# Changing a nanobody against a PqqD family protein

The target is a PqqD family protein from Bacillales.

Target sequence: MEATIYKHDINFRVRNIANQKILLGNGEAFQLNETGYLIWESIDGTKDLKTILGIIMDSYESTEEVAKNDLINFINFLLEIKAIKEV

Starting nanobody, numbered sequentially along the chain: QVQLQESGGGLVQPGGSLRLSCAASGDISSLNRMGWYRQSPGKQRELVATILNGSILFHVYSVKGRFTISRENAKNAWYLQMNSLKPEDTGVYYCHARDSSGRDSWGQGTQVTVSS

Folding the sequences together gives this model.
């Protein structure tokens, strides 16, 4: 698992709107489910991807392979929209 | 690699609605992403909406409440509902998929024109 550490871009925030977690930034809005929000909150400039993977696996019944695929898919999405950056 | 075909584009007046459909050549339940991009004249292709598909992760992207993405696994299809259309929504709309290996697939595009 890669040891890369990410932090939130300053232009992105999550807000509760109508009981939904909405990631807002750069004029865009994205609805996050519970897992997406857990990952977002775990990206704090101190935890590497291996640590975040462990958090996901402690919170959900999943194989490492499935959780890793989901995490990588979401991280790549966040990078593409510039919501996170490498520390 | 999945093959994709868009339909439902056309000419519509401002304030109107369109529903775009993406038909996939195979089972969509294992795709990592299903989405829509658009390219307006003189601009680069941009993300409109996407569904991230995973065993524990699923998201819906909605642009300012006017556009809604949805899927029908049984029909191997996903859709973009476009409401309150504006002239600036004019462009070629492409469906997009990313498979479990990270490979991207694109449709050929469908034209959406919003004009009086």
């Amino acid at each position: 698992m890669e040891a890369t550490i990410y932090k939130h871009d300053i232009n992105f925030r999550v807000r509760n709107i109508a009981n939904q977690k909405i990631l807002l930034g750069n004029g865009e809005a994205f609805q996050l489910n519970e897992t997406g929000y857990l990952i977002w909150e775990s990206i704090d400039g101190t935890k590497d991807l291996k640590t975040i993977l462990g958090i996901i696996m402690d919170s959900y019944e999943s194989t490492e392979e499935v959780a890793k695929n989901d995490l990588i898919n979401f991280i790549n999405f966040l990078l593409e929209i510039k919501a996170i950056k490498e520390v | 690699q999945v093959q994709l075909q868009e339909s439902g584009g056309g000419l519509v007046q401002p304030g109107g609605s369109l529903r775009l459909s993406c038909a996939a050549s195979g089972d969509i339940s294992s795709l990592n992403r299903m989405g829509w991009y658009r390219q307006s004249p003189g601009k680069q292709r941009e993300l409109v909406a996407t569904i991230l598909n995973g065993s524990i992760l699923f998201h819906v992207y909605s642009v300012k409440g006017r556009f809604t993405i949805s899927r029908e696994n049984a029909k191997n299809a996903w859709y973009l509902q476009m409401n309150s259309l504006k002239p600036e929504d004019t462009g070629v709309y492409y469906c997009h998929a990313r498979d479990s290996s990270g490979r991207d697939s694109w449709g050929q595009g469908t034209q959406v024109t919003v004009s009086s």

Every structure and every verdict on binding here is a computed prediction rather than a measurement.

## L52W and L57Y

What happens when two CDR2 leucines become aromatic through L52W and L57Y? The predicted effect is negative, so the starting design remains the running best. Binder L52 rests against target N73, F74 and F77, and binder L57 against target T35, D70 and F74. The mutant cannot be placed reliably, perhaps because one or both rings crowd these helical surfaces.

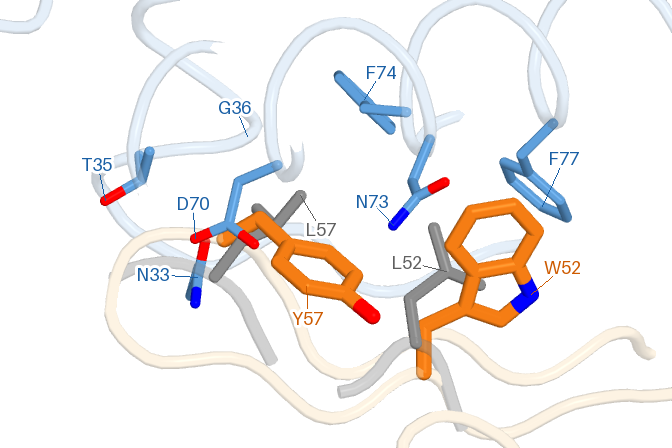
L52W and L57Y, with old side chains gray, new ones orange and target residues, including D70, F74 and F77, blue. Throughout, dashed lines are the polar contacts of just the one model drawn; the text follows the consensus of the predictions, so the two can differ.

## I56V and F58W

How does CDR2 respond to I56V with F58W? Predicted affinity is lower. Binder I56 touches target T35, Y60 and D70, while the binder's F58 backbone hydrogen-bonds to target N33. With no dependable pose for the mutant, neither change can be singled out.

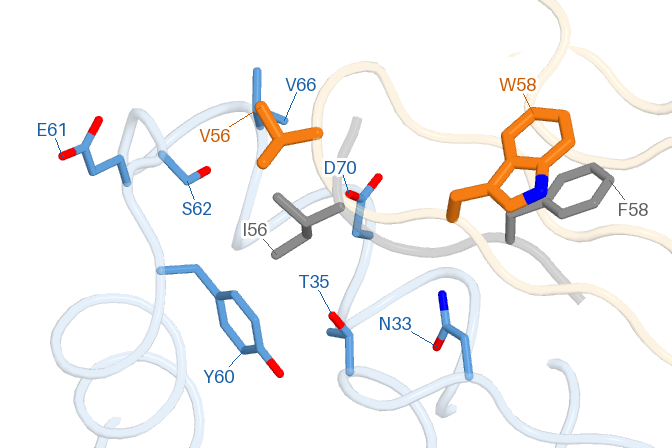
I56V and F58W beside target N33, T35, Y60 and D70.

## S55T, I56V and L57I

What do three conservative CDR2 changes, S55T, I56V and L57I, accomplish? They give a better predicted binder, which becomes the running best. The backbone hydrogen bond at binder position 55 moves from target D70 to N33. Binder V56 and I57 only graze the target's Q31 to N33 stretch, whereas their predecessors lay against target T35 and D70. The loop appears to reseat, although these lighter contacts do not explain the gain.

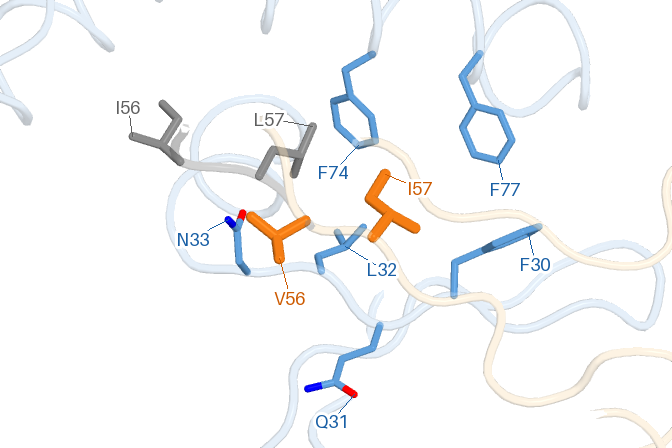
I56V and L57I near target Q31, L32 and N33, with the old binder laid onto the new pose.

## R33S and L52I

What follows from R33S in CDR1 and L52I in CDR2? The pair is computed to be strongly unfavorable. Binder R33 hydrogen-bonds to target N73, lies against F77 and forms a salt bridge with E80, while binder L52 covers the same helix. Shortening one and rebranching the other leaves no trustworthy pose, and either could be responsible.

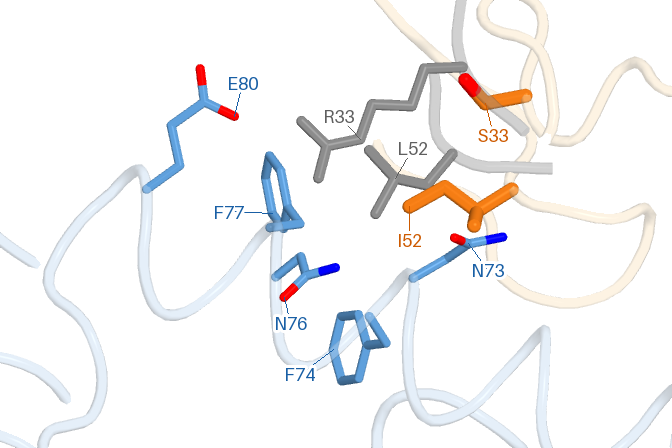
R33S and L52I beside target N73, F74, F77 and E80.

## N32L and R33K

How do N32L and R33K fare in CDR1? Predicted affinity is much lower, and the placement is uncertain. Binder N32 hydrogen-bonds to target N69, which a leucine side chain cannot do. Lysine keeps the charge of binder R33 but lacks its flat, hydrogen-bonding guanidinium group. Both losses may matter.

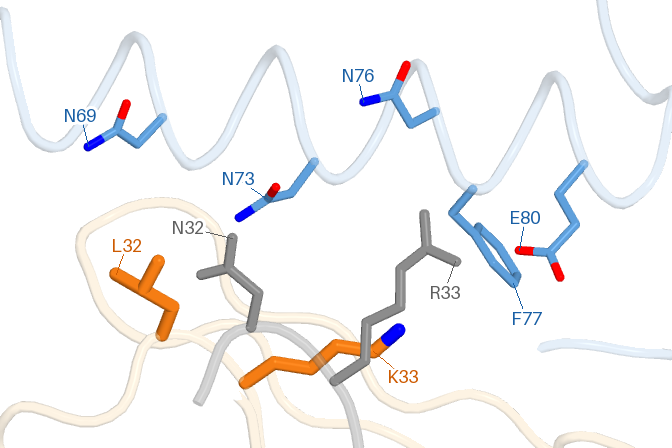
N32L and R33K near target N69, N73 and E80.

## T55Y and F58L

What is the effect of T55Y and F58L in CDR2? This mutant is a poorer predicted binder. Binder position 55 trades its backbone hydrogen bond to target N33 for contact with target V66, and binder L58 only brushes target Q31, L32 and F74. The lost bond may be the cost, but this pair alone cannot establish that.

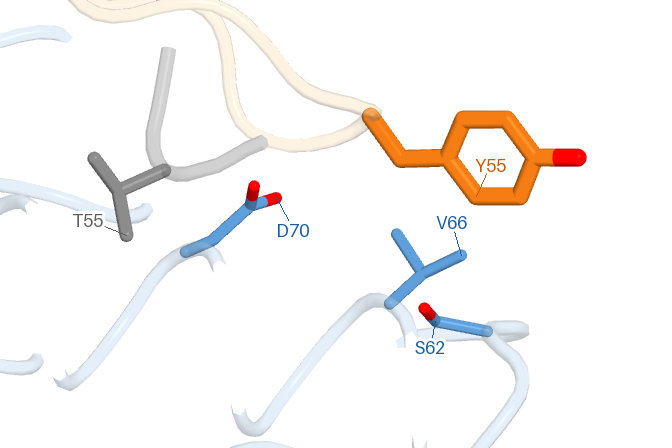
T55Y near target S62, V66 and D70, with the old binder laid onto the new pose.

## R33S

What does R33S do alone in CDR1? Its predicted effect is strongly negative, even without L52I, and no reliable pose emerges. Serine is probably too short to span target N73, F77 and E80 as arginine does.

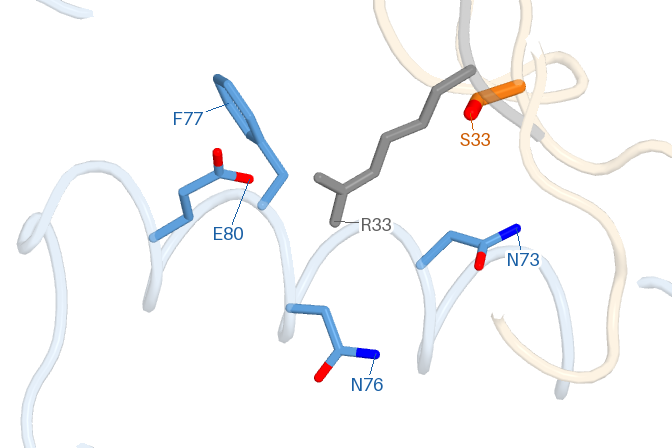
R33S beside target N73, F77 and E80.

## G54E and S100T

What about G54E in CDR2 with S100T in CDR3? The combination is computed to be unfavorable, and its pose is unresolved. Binder G54 skims target D70, and binder S100 skims target N69. Glutamate beside aspartate suggests charge repulsion, though S100T may contribute too.

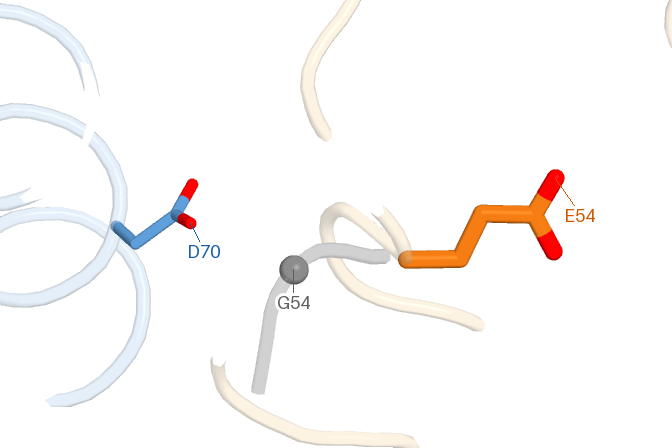
G54E next to target D70.

## I57A

What happens when I57A shortens a CDR2 side chain? Predicted affinity is far lower, with no convincing placement. Binder I57 makes only glancing contact with target Q31 and L32, which does not explain so large a loss. Its branched side chain may help hold the backbone in an extended shape.

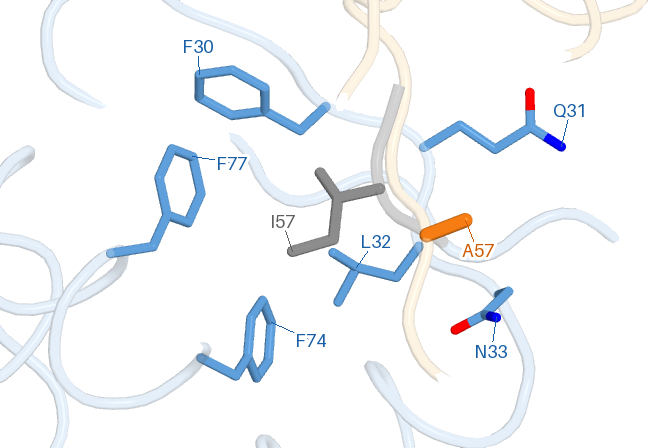
I57A near target Q31, L32 and N33.

## R33Y

How does the aromatic change R33Y fare in CDR1? It makes a much poorer predicted binder, whose position cannot be pinned down. Tyrosine cannot reproduce arginine's salt bridge to target E80, and presumably does not fit against target N73 and F77 well enough to compensate.

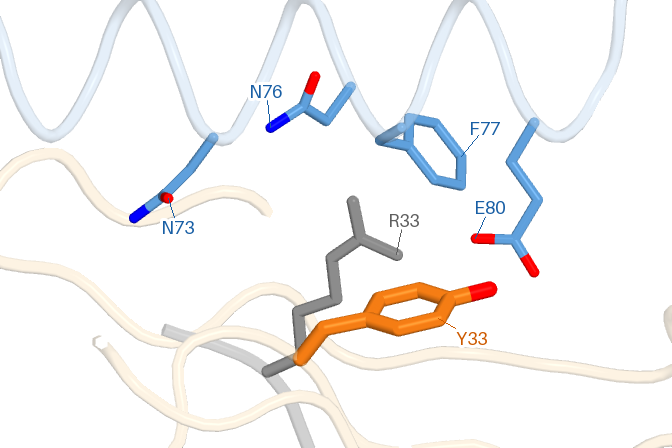
R33Y beside target N73, F77 and E80.

## F58L

What does F58L do by itself in CDR2? Predicted affinity is much higher, and this mutant becomes the running best. Binder F58 only grazes target F30 and Q31, but leucine nestles among target F30, L32, F74 and F77. The smaller side chain seems to fit this hydrophobic patch between strand and helix better than a rigid ring does.

Binder L47 also gains contact with target F77, and the binder's N53 backbone hydrogen-bonds to target N73. Since F58L loses on the same background when paired with T55Y, the tyrosine is the likely cause of that earlier result.

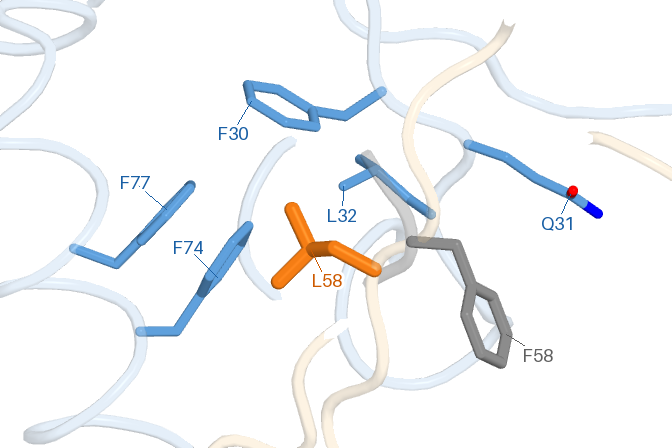
F58L among target F30, L32, F74 and F77.

## N53G and S101R

What comes of N53G in CDR2 and S101R in CDR3? The predicted effect is positive, and both join the running best. Binder position 53 gives up its backbone bond to target N73, and binder V56 leaves target G36. In exchange, binder N32 hydrogen-bonds to target N73, while target D70 gains a backbone bond from binder G54 and contact with binder T55. Glycine may let the loop settle. Binder position 101 has no lasting contact before or after, but its new charge could still contribute.

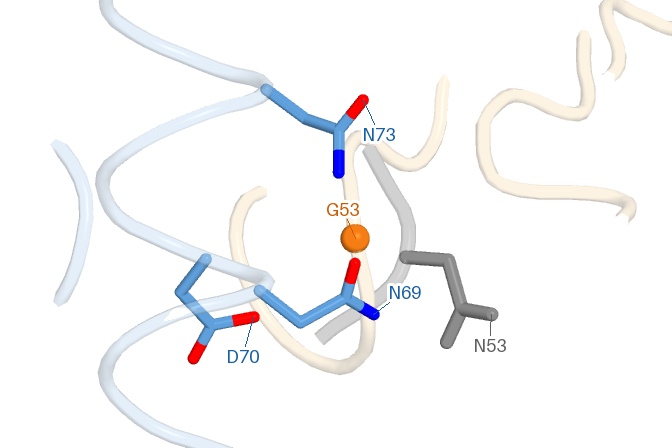
N53G near target N69, D70 and N73.

## R33W

How does CDR1 respond to R33W? Predicted affinity is essentially unchanged, and the running best keeps arginine. The salt bridge to target E80 disappears, as does the bond from binder N32 to target N73. Tryptophan instead hydrogen-bonds to target N73 itself and spreads over N73, N76, F77 and E80. This coverage apparently offsets the losses. Tyrosine may be too small to do likewise, although its result comes from an earlier background.

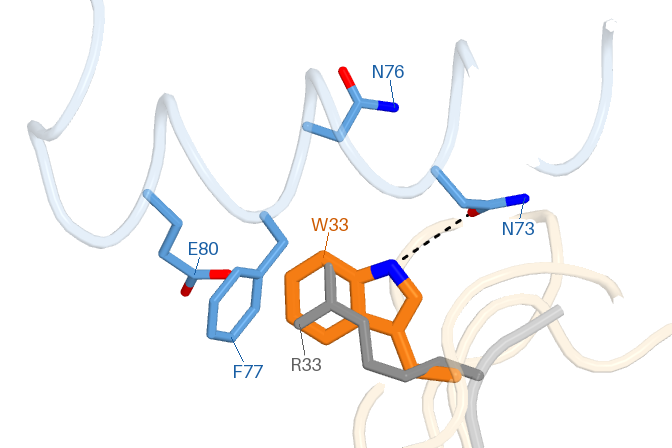
R33W beside target N73, N76, F77 and E80.

## R33D, G54A and L58F

What if R33D in CDR1 accompanies G54A and L58F in CDR2? The trio is computed to be highly unfavorable, and the nanobody sits differently. Binder D33 and F58 keep no consistent contact, and the backbone bond at binder position 54 switches from target D70 to N33. Repulsion from target E80 and loss of the leucine's hydrophobic fit are both plausible causes.

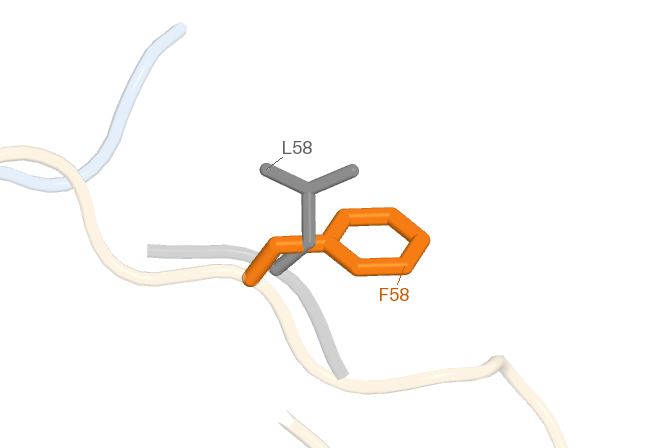
L58F, with the old binder laid onto the new pose and no target residue near enough to draw.

## V56Q

What does the polar change V56Q do in CDR2? The result is a far poorer predicted binder. Binder V56 now sits against target T35, D70 and F74. Glutamine still touches target T35 and F74 and bonds to the D70 backbone, but its neighbors suffer. Binder T55 loses its bond to target T35 and its packing against D70, and binder I57 loses its backbone pairing with target N33. The longer side chain probably displaces the loop.

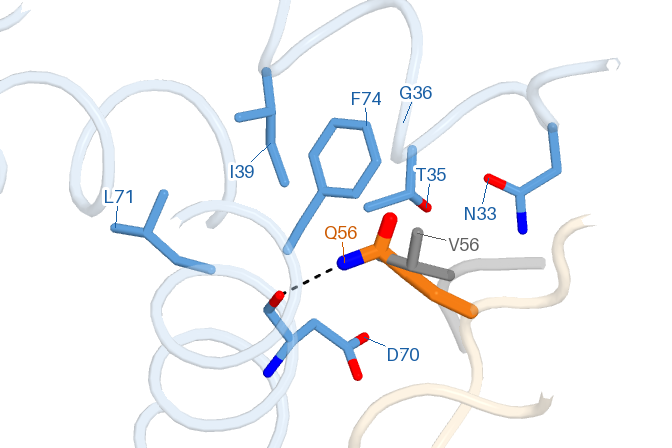
V56Q among target N33, T35, D70 and F74.

## I57L, L58P and R98K

How do I57L and L58P in CDR2 combine with R98K in CDR3? The predicted effect is sharply negative, leaving no credible pose. In the running best, binder I57 pairs with the backbone of target N33, binder L58 fills the hydrophobic patch, and binder R98 forms a salt bridge with target E80. Proline could distort the paired backbone and spoil the packing, but its share is not isolated.

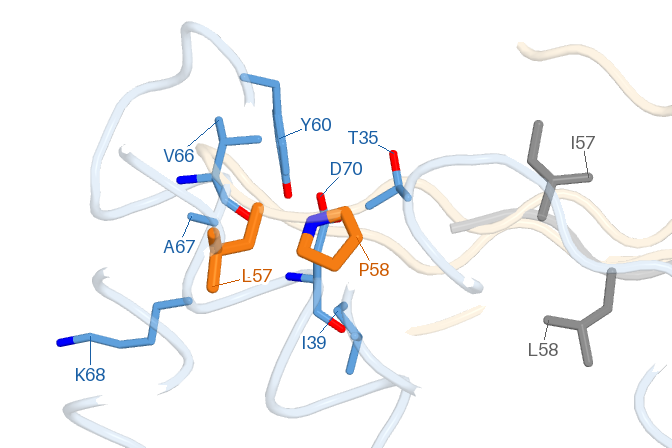
I57L and L58P near target T35, Y60 and D70, with the mutant laid onto the earlier design's pose.

## V56A

What happens when V56A trims this CDR2 side chain? Predicted affinity is much lower. Valine's packing against target T35, D70 and F74 gives way to faint contact with target N33 and D70. Binder T55 again loses its bond to target T35 and its packing against D70, although binder N32 gains a backbone bond to target N73. Alanine seems too small for a site where glutamine seems too long or polar.

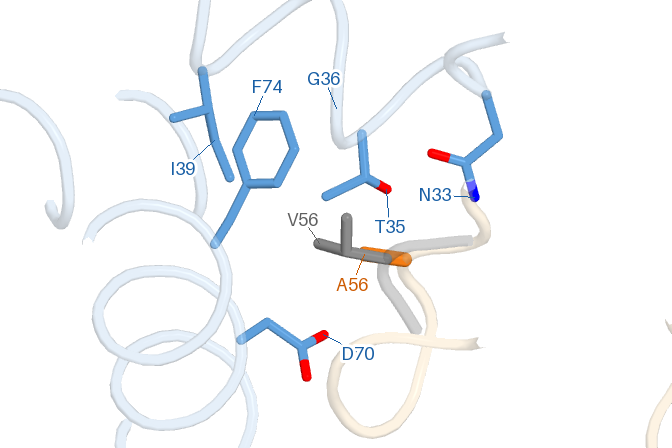
V56A among target N33, T35, D70 and F74.

## What this target wants from a binder

The best design overall carries N53G, S55T, I56V, L57I, F58L and S101R. It is a far better predicted binder than the start, with a confidently modelled interface.

Final sequence: QVQLQESGGGLVQPGGSLRLSCAASGDISSLNRMGWYRQSPGKQRELVATILGGTVILHVYSVKGRFTISRENAKNAWYLQMNSLKPEDTGVYYCHARDSRGRDSWGQGTQVTVSS

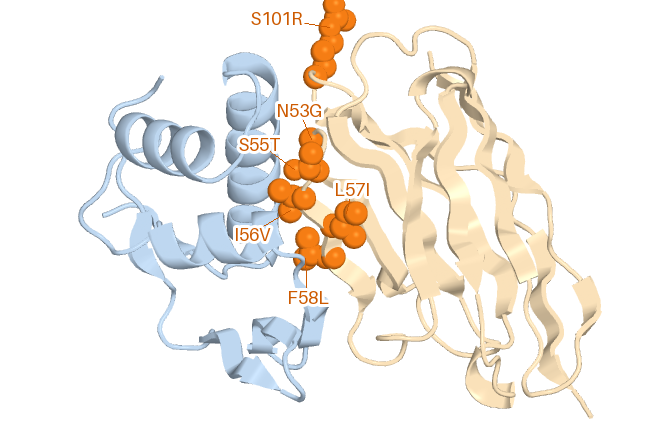
The final complex, with the target pale blue, the binder pale orange and side chains that differ from the start as orange spheres.

The predictions favor medium-sized aliphatic side chains in CDR2. The clearest cases are binder L58, against target F30, L32, F74 and F77, and binder V56, against target T35, D70 and F74. Binder L47 and L52 extend this hydrophobic contact. Alongside it, binder T55 hydrogen-bonds to target T35 and D70, and the backbones of binder I57, H59 and Y61 pair with target N33, Q31 and A29.

At binder position 33, they favor a side chain that reaches target F77 and E80. Arginine does so and joins binder R98 in countering the acidic charge, while tryptophan does about as well.

The predictions disfavor serine or tyrosine at binder position 33, tyrosine at 55, alanine or glutamine at 56, alanine at 57 and phenylalanine at 58. Acidic residues facing target D70 or E80 and proline at binder position 58 also look risky, though that evidence comes only from combined changes.